A tryptophan on a β-strand, in the company of an arginine and a histidine, marks this site on a DUF995 domain-containing protein from Pseudomonadota. The binder is a nanobody, numbered sequentially along its chain. All structures and binding effects described here come from computation, not experiment.

Target: MSKLAFAVLGSLVAMSAFAQDSAVKMTRDELLSFLPGTKVTHISSGGSERHWTNEPDGSLYATTNNKNYGSATGSQTTGKAGRWKVSDEGKYCVEIDWKRASEDWCASVLKGEGDAYYLNKVDDKHKIVFVK

Starting nanobody: QVQLVESGGGLVQAGGSLKVSCAASGRTSSIDVMAWFRQAPGKEREFVSGISDEDFRAYADSVKGRFTISRDNTKNTVSLQMDSLKPEDTAVYYCAAARDSWGGLVSEKDVDYWGQGTQVTVSS

A model of the two together, with the target as the first chain:
Amino acid sequence: MSKLAFAVLGSLVAMSAFAQDSAVKMTRDELLSFLPGTKVTHISSGGSERHWTNEPDGSLYATTNNKNYGSATGSQTTGKAGRWKVSDEGKYCVEIDWKRASEDWCASVLKGEGDAYYLNKVDDKHKIVFVK
Amino acid sequence: QVQLVESGGGLVQAGGSLKVSCAASGRTSSIDVMAWFRQAPGKEREFVSGISDEDFRAYADSVKGRFTISRDNTKNTVSLQMDSLKPEDTAVYYCAAARDSWGGLVSEKDVDYWGQGTQVTVSS
């Protein structure tokens, strides 16, 4: 029991190090094979959510529960058309024109253990959910 | 604690340009997004532009194409270059910082720290 407890503590530290060391930037070809048809979710620590699907034709339809950008009437769900692509440099790029503001970004996609994915850096703040 | 100090406000003629800057100090490692809000007299404070620690940028529709946000990570400074200024851009501009964001977008309710503001006045 005591050796397992020490191994568990050591495993937790090693697991953190392994997660950082094991996250690998996905290549352009990997992204082109992986992203079409994926469902995407991002949830901020404040509970703001964005959801869309990377449609195979490069379109997307995004929804949000953020009333300041999604609906003038206070609806928690509002959809907006956008586009996605994989750049020549192998980055995942997204454009969304919300009601009062727009976003337009490109990011490296890092694949961690299991179904963990991150944009640009491996930490909780950069976590993004991809579901096939 | 994080302290935000704005600078660079002033009076400018319509069609002119102005750059405002915000320096962050204290425990800045907890900040993911820096943003600008503005408030004109008698109006609600509104989002202007934001930039994440990975350079994701967002702009309000009213300023897109005229304003450019940038960041200098070595000095924990965010700047807003404002070109083609109009009288309706007259407002107090507030620097804001948040732990977590949405591609550079930040809702006022998610702001953790506010600066004291800097006045920008655009004359006709």

Initially, CDR2 rests against the target's Trp105 and His126, CDR3 touches its Arg50 and Tyr69, and CDR1 reaches its Lys125. Each round makes substitutions in the parent, the best nanobody so far, and is judged against it.

## Round 1

D32Q+S107A replaces Asp32, salt-bridged to the target's Lys125, and Ser107, which grazes its Asn66 and Asn68. Predicted binding is about unchanged, and the parent stays. Gln32 still packs against that lysine and gains a hydrogen bond to the target's His126, perhaps offsetting the lost charge pair.

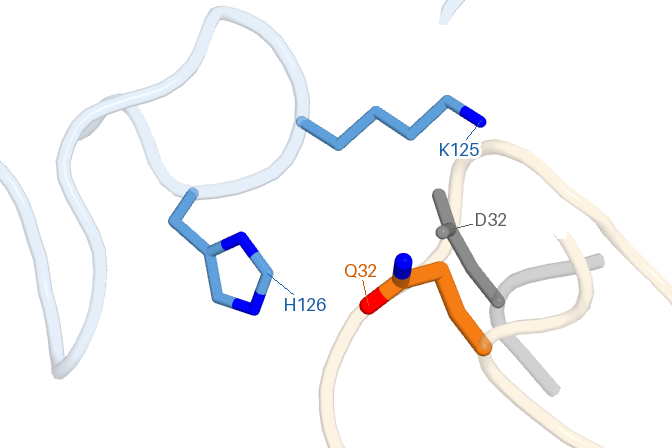
D32Q beside the target's Lys125 and His126, with the old side chain gray, the new one orange and target residues blue. The close-ups each come from a single predicted structure, whose polar contacts are dashed; only those that persist from model to model count as bonds in the text.

## Round 2

G103D adds a carboxylate where CDR3 skims the target's Arg50 and Glu103. It is expected to hurt. No reliable binding geometry emerges, though repulsion from that glutamate is a possible cause.

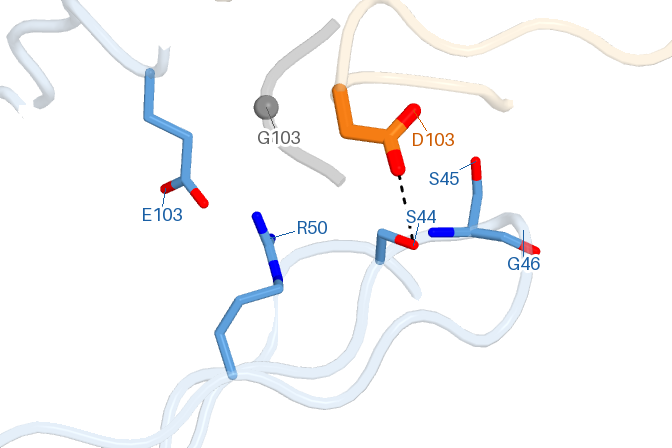
G103D near the target's Arg50 and Glu103.

## Round 3

In A98V+S101P+W102F+S107T, the main contact at stake is Trp102, which lies against the target's Arg50 and hydrogen-bonds to its Glu103. The other three touch little or nothing. The set is predicted to diminish binding. With the complex now uncertain, no single substitution can be blamed.

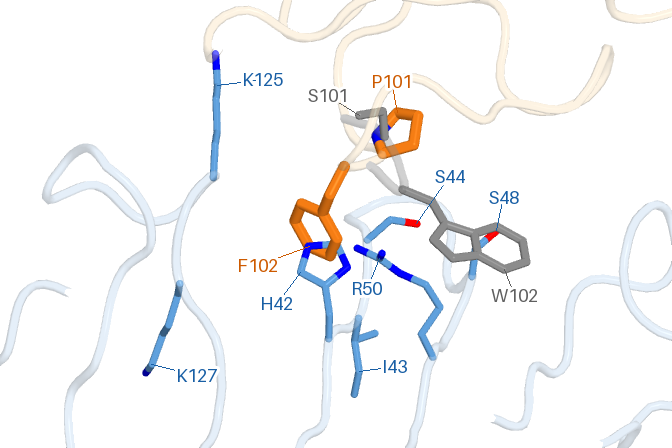
W102F and S101P, overlaid on the parent's pose, near the target's His42 and Arg50.

## Round 4

S30M+D53N+S101G+S107R alters three lightly engaged serines and Asp53, which hydrogen-bonds to the target's His126. Together they are expected to hurt. The variant has no dependable placement, so the cause stays open.

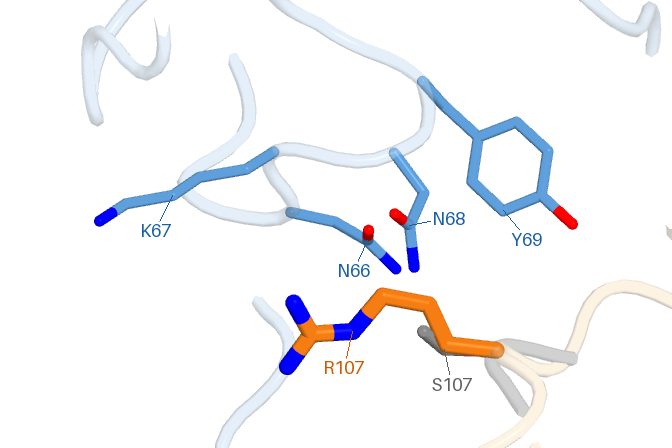
S107R, overlaid on the parent's pose, beside the target's Asn66 through Tyr69.

## Round 5

S30D+L105Q changes Ser30, at the fringe of the target's Lys125, and Leu105, which leans on its Tyr69. The pair is predicted to diminish binding sharply. No convincing complex forms in the model; a polar amide may be a poor replacement for leucine against that ring.

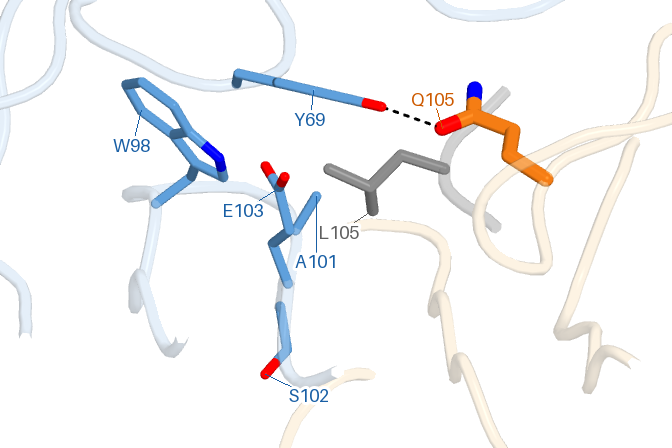
L105Q near the target's Tyr69 and Trp98.

## Round 6

D53N+L105Y+V106W+D110N involves four contacts. Asp53 and Asp110 hydrogen-bond to the target's His126 and Ser48, respectively, while Leu105 and the Val106 backbone engage its Tyr69. This is expected to hurt badly. The pose is unresolved, and either crowding by two aromatics or the loss of two charges could contribute.

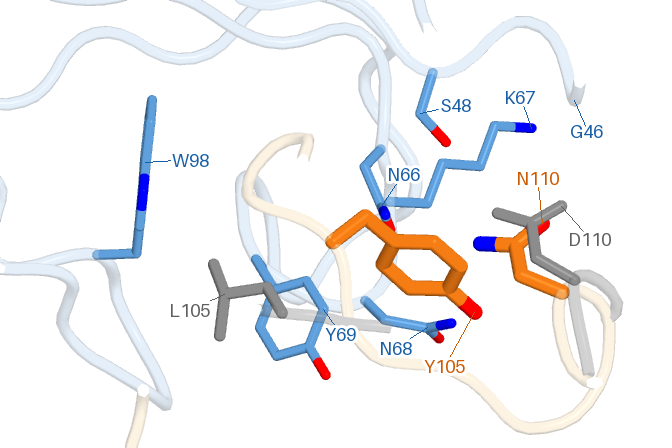
L105Y and D110N, overlaid on the parent's pose, near the target's Tyr69 and Ser48.

## Round 7

S101V+W102N replaces Ser101, which brushes the target's His42, and Trp102, which meets its Arg50 and Glu103. The substitutions are predicted to diminish binding. No trustworthy pose results, but asparagine may offer too little nonpolar surface here.

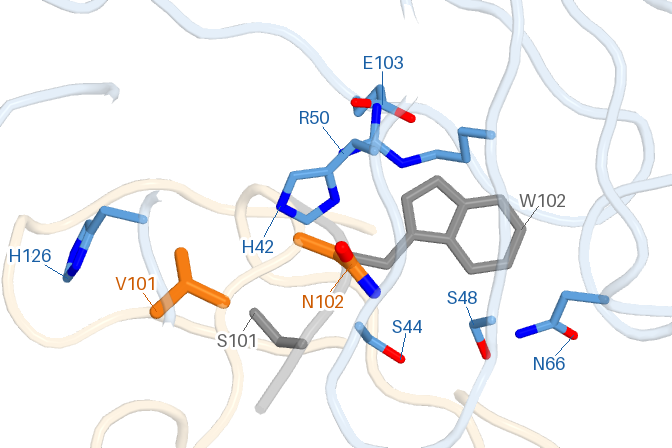
W102N and S101V near the target's His42, Arg50 and Glu103.

## Round 8

G103Y puts an aromatic ring on the glycine that skims the target's Arg50 and Glu103. It is predicted to boost binding greatly, and this variant becomes the parent.

Tyr103 packs against the target's Arg50 and Trp105 and hydrogen-bonds to the arginine. The binder's Trp102 leaves that arginine for the target's Trp105, Leu119 and His126. Tyrosine probably fills space that glycine left empty, supplying both a flat face and a polar tip.

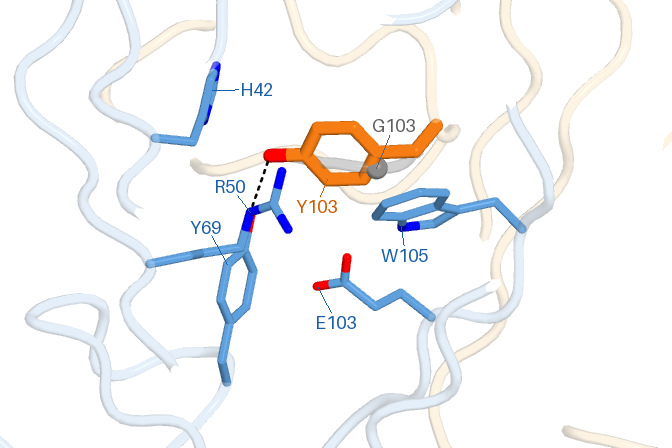
G103Y among the target's His42, Arg50 and Trp105.

## Round 9

W102L+Y103G+S107T+K109E removes both of those rings. It also changes Ser107, now hydrogen-bonded to the target's Ser48 and Asn66, and the peripheral Lys109. The combination is expected to hurt.

The nanobody shifts, and Leu102 settles against the target's His42, Arg50 and Trp105, while Gly103 makes only glancing contact. Given Round 8, the missing tyrosine is the likeliest cause.

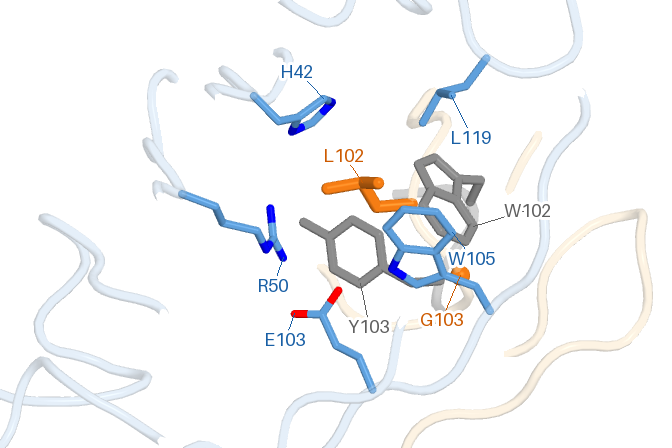
W102L and Y103G, with the parent overlaid on the new pose, near the target's Arg50 and Trp105.

## Round 10

S101A+W102L changes Ser101, which has no lasting contact, and Trp102, which rests on the target's Trp105, Leu119 and His126. The pair is expected to help and is carried forward.

In a shifted pose, Leu102 contacts the target's His42 and His126, and Ala101 just reaches its Lys125. Tyr103 now hydrogen-bonds to the target's His42, and the binder's Arg57 pairs backbones with the target's Asp104. Leucine may fit beside the tyrosine better than tryptophan does, though alanine could share the credit.

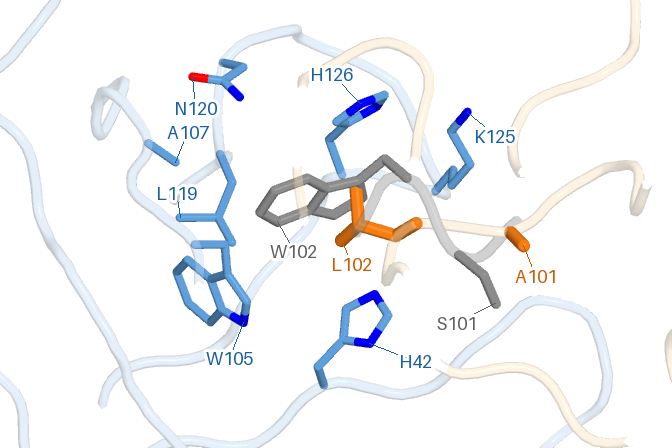
W102L and S101A near the target's His42, Lys125 and His126.

## Round 11

E54R+A58K+Y103F+L105A reaches across the interface. Glu54 forms a salt bridge with the target's Lys121, Ala58 sits against its Glu103, Tyr103 bonds to its His42, and Leu105 packs with its Tyr69, Trp98 and Ala101. Predicted binding is greatly diminished. The arrangement becomes uncertain; placing a positive charge beside the lysine is one of several plausible causes.

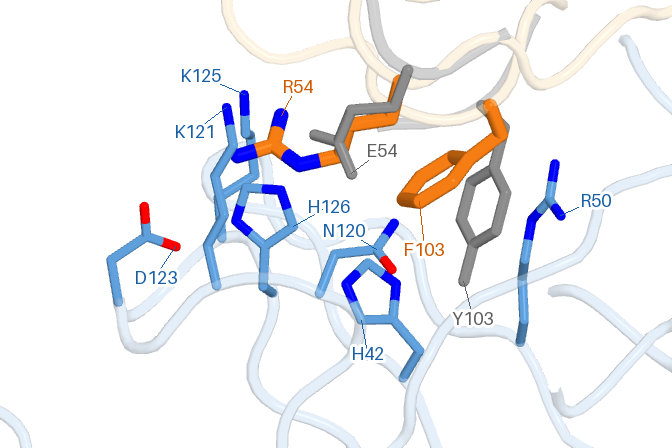
E54R and Y103F, overlaid on the parent's pose, near the target's Lys121 and His42.

## Round 12

A58L enlarges the CDR2 alanine that rests on the target's Glu103. This alone is expected to hurt severely. No credible pose remains, suggesting that there is little room where CDR2 runs along the target's strand.

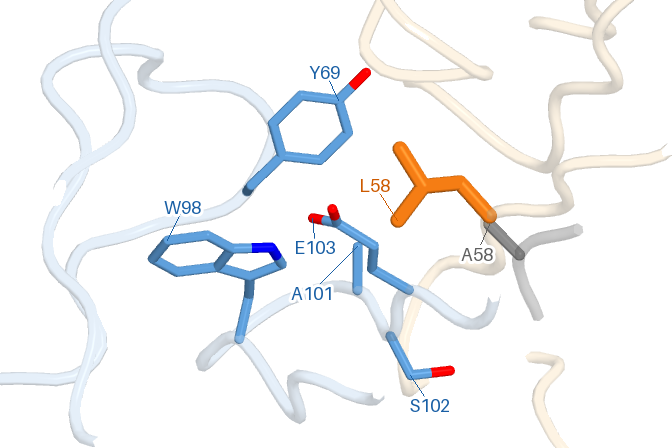
A58L beside the target's Ser102 and Glu103.

## Round 13

A101S+Y103F restores serine where Ala101 grazes the target's Lys125 and removes the hydroxyl from Tyr103, the hydrogen-bond partner of its His42. The two are predicted to diminish binding steeply.

Phe103 keeps the ring contacts and adds the target's Leu119, but loses the hydrogen bond. Ser101 has no steady partner. The hydroxyl probably matters, although this pair does not isolate it.

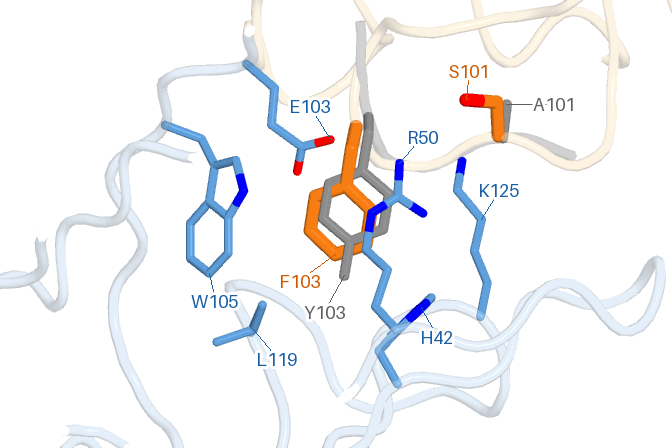
Y103F and A101S near the target's His42, Arg50, Trp105 and Lys125.

## Round 14

D32E+S107H lengthens Asp32, salt-bridged to the target's Lys125, and enlarges Ser107, which brushes its Asn68 and Tyr69. This is expected to hurt a great deal.

Glu32 loses the bridge despite keeping the charge, and His107 makes little contact. Elsewhere, the binder's Glu54, Asp100 and Leu102 each lose an interaction, so the extra bulk may unseat the loops.

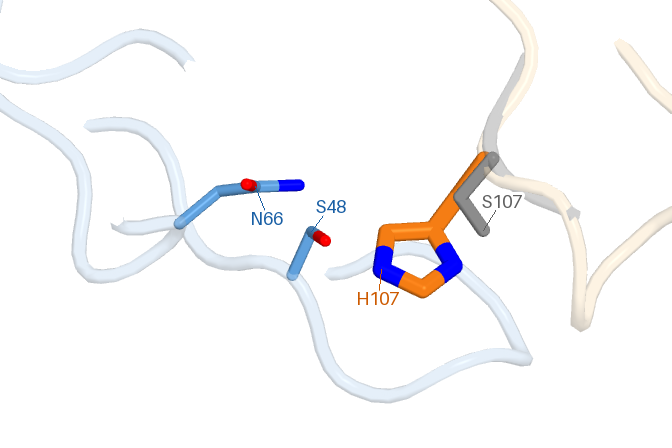
S107H, with the parent overlaid on the new pose, near the target's Ser48 and Asn66.

## Round 15

L105P replaces the leucine that packs with the target's Tyr69, Trp98 and Ala101 and makes a backbone hydrogen bond to that tyrosine. A large loss of binding is predicted, with no well-defined complex. Proline is shorter, constrains the loop and lacks a backbone NH, so it could disrupt both interactions.

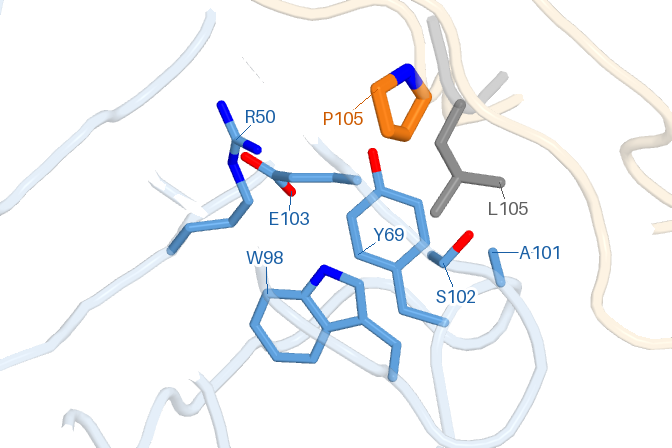
L105P near the target's Tyr69, Trp98 and Ala101.

## Round 16

D55G+A98V+S107T+K109E changes three residues without steady target contacts, plus Ser107 at the edge of the target's Asn68 and Tyr69. The set is predicted to boost binding and becomes the parent.

Thr107 packs against the target's Asn68, and the binder's Arg57 gains a salt bridge to the target's Asp104. Gly55 and Glu109 touch only lightly, and Val98 has no stable contact. Removing Asp55 may ease repulsion and free the arginine, but the individual contributions are unknown.

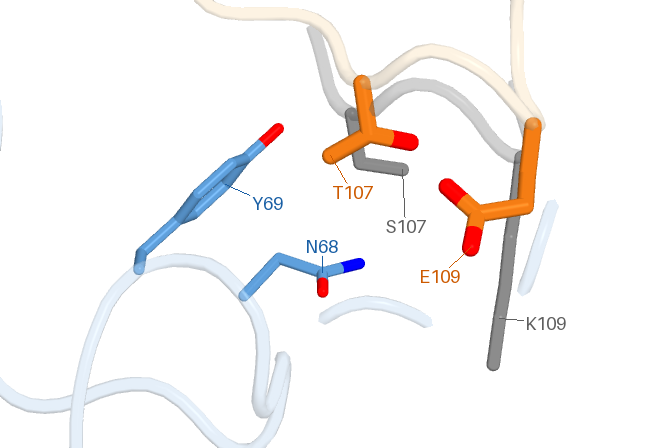
S107T and K109E near the target's Asn68 and Tyr69.

## Round 17

G55V+F56L+R57H+L105I alters Gly55 and Arg57 beside the target's Asp104, Phe56 on its Trp105 and Ala107, and Leu105 by its Tyr69. These are expected to hurt substantially. The nanobody cannot be placed reliably; losing an aromatic contact and a salt bridge together may be too costly.

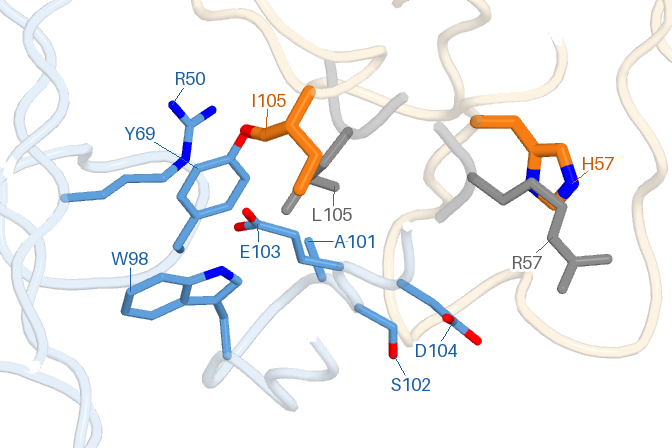
L105I and R57H near the target's Tyr69, Trp98 and Asp104.

## Round 18

D53N+A101P+L102F+Y103F changes the lightly engaged Asp53 and Ala101, along with Leu102 and Tyr103, which both contact the target's His42. The result is a strong predicted drop in binding.

Phe102 leaves that histidine and packs with the target's Leu119, Lys125 and His126. Phe103 again packs without a hydrogen bond, and the binder's Arg57 loses its hold on the target's Asp104. The lost polar contacts probably outweigh the added packing.

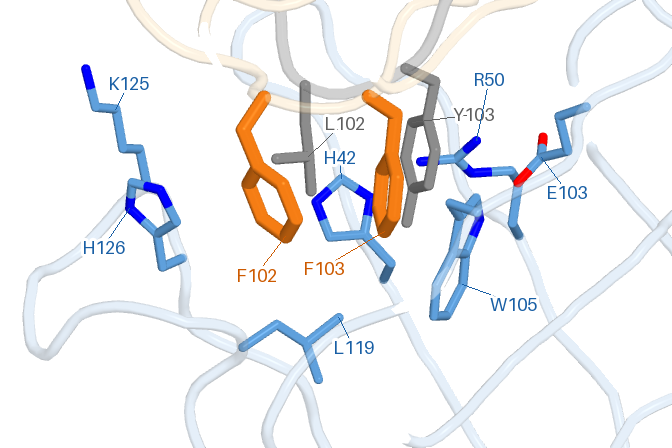
Y103F and L102F near the target's His42, Trp105 and His126.

## What the target wants

The best design comes from Round 16 and carries D55G+A98V+S101A+W102L+G103Y+S107T+K109E. Its modelled interface is confident, and it is predicted to bind far better than the starting nanobody.

Final nanobody: QVQLVESGGGLVQAGGSLKVSCAASGRTSSIDVMAWFRQAPGKEREFVSGISDEGFRAYADSVKGRFTISRDNTKNTVSLQMDSLKPEDTAVYYCAAVRDALYGLVTEEDVDYWGQGTQVTVSS

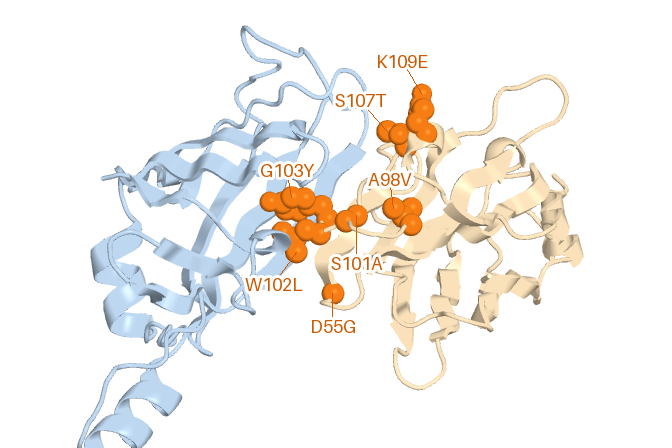
The final complex, with the target pale blue, the binder pale orange and side chains changed from the start shown as orange spheres.

The predictions favor tyrosine at binder position 103, its ring against the target's Arg50 and Trp105 and its hydroxyl available to the target's His42. Alongside it, they favor Leu102 against the target's two histidines and Leu105 against its Tyr69 and Trp98.

In CDR2, the favored pattern is an aromatic Phe56 on the target's Trp105, a positive Arg57 at its Asp104 and a small Ala58. Backbone bonds from the binder's Arg57, Tyr59 and Asp61 align this stretch with the target. Around the rim, the binder's Asp32, Glu54 and Lys64 supply polar partners for the target's Lys125, His126 and Asp97, respectively.

The clearest predicted liabilities are leucine at binder position 58, aspartate at 103 and proline at 105. Phenylalanine at 103, other replacements of Leu105 and bulky residues at 107 also look unfavorable, though they appear only in combination with other substitutions.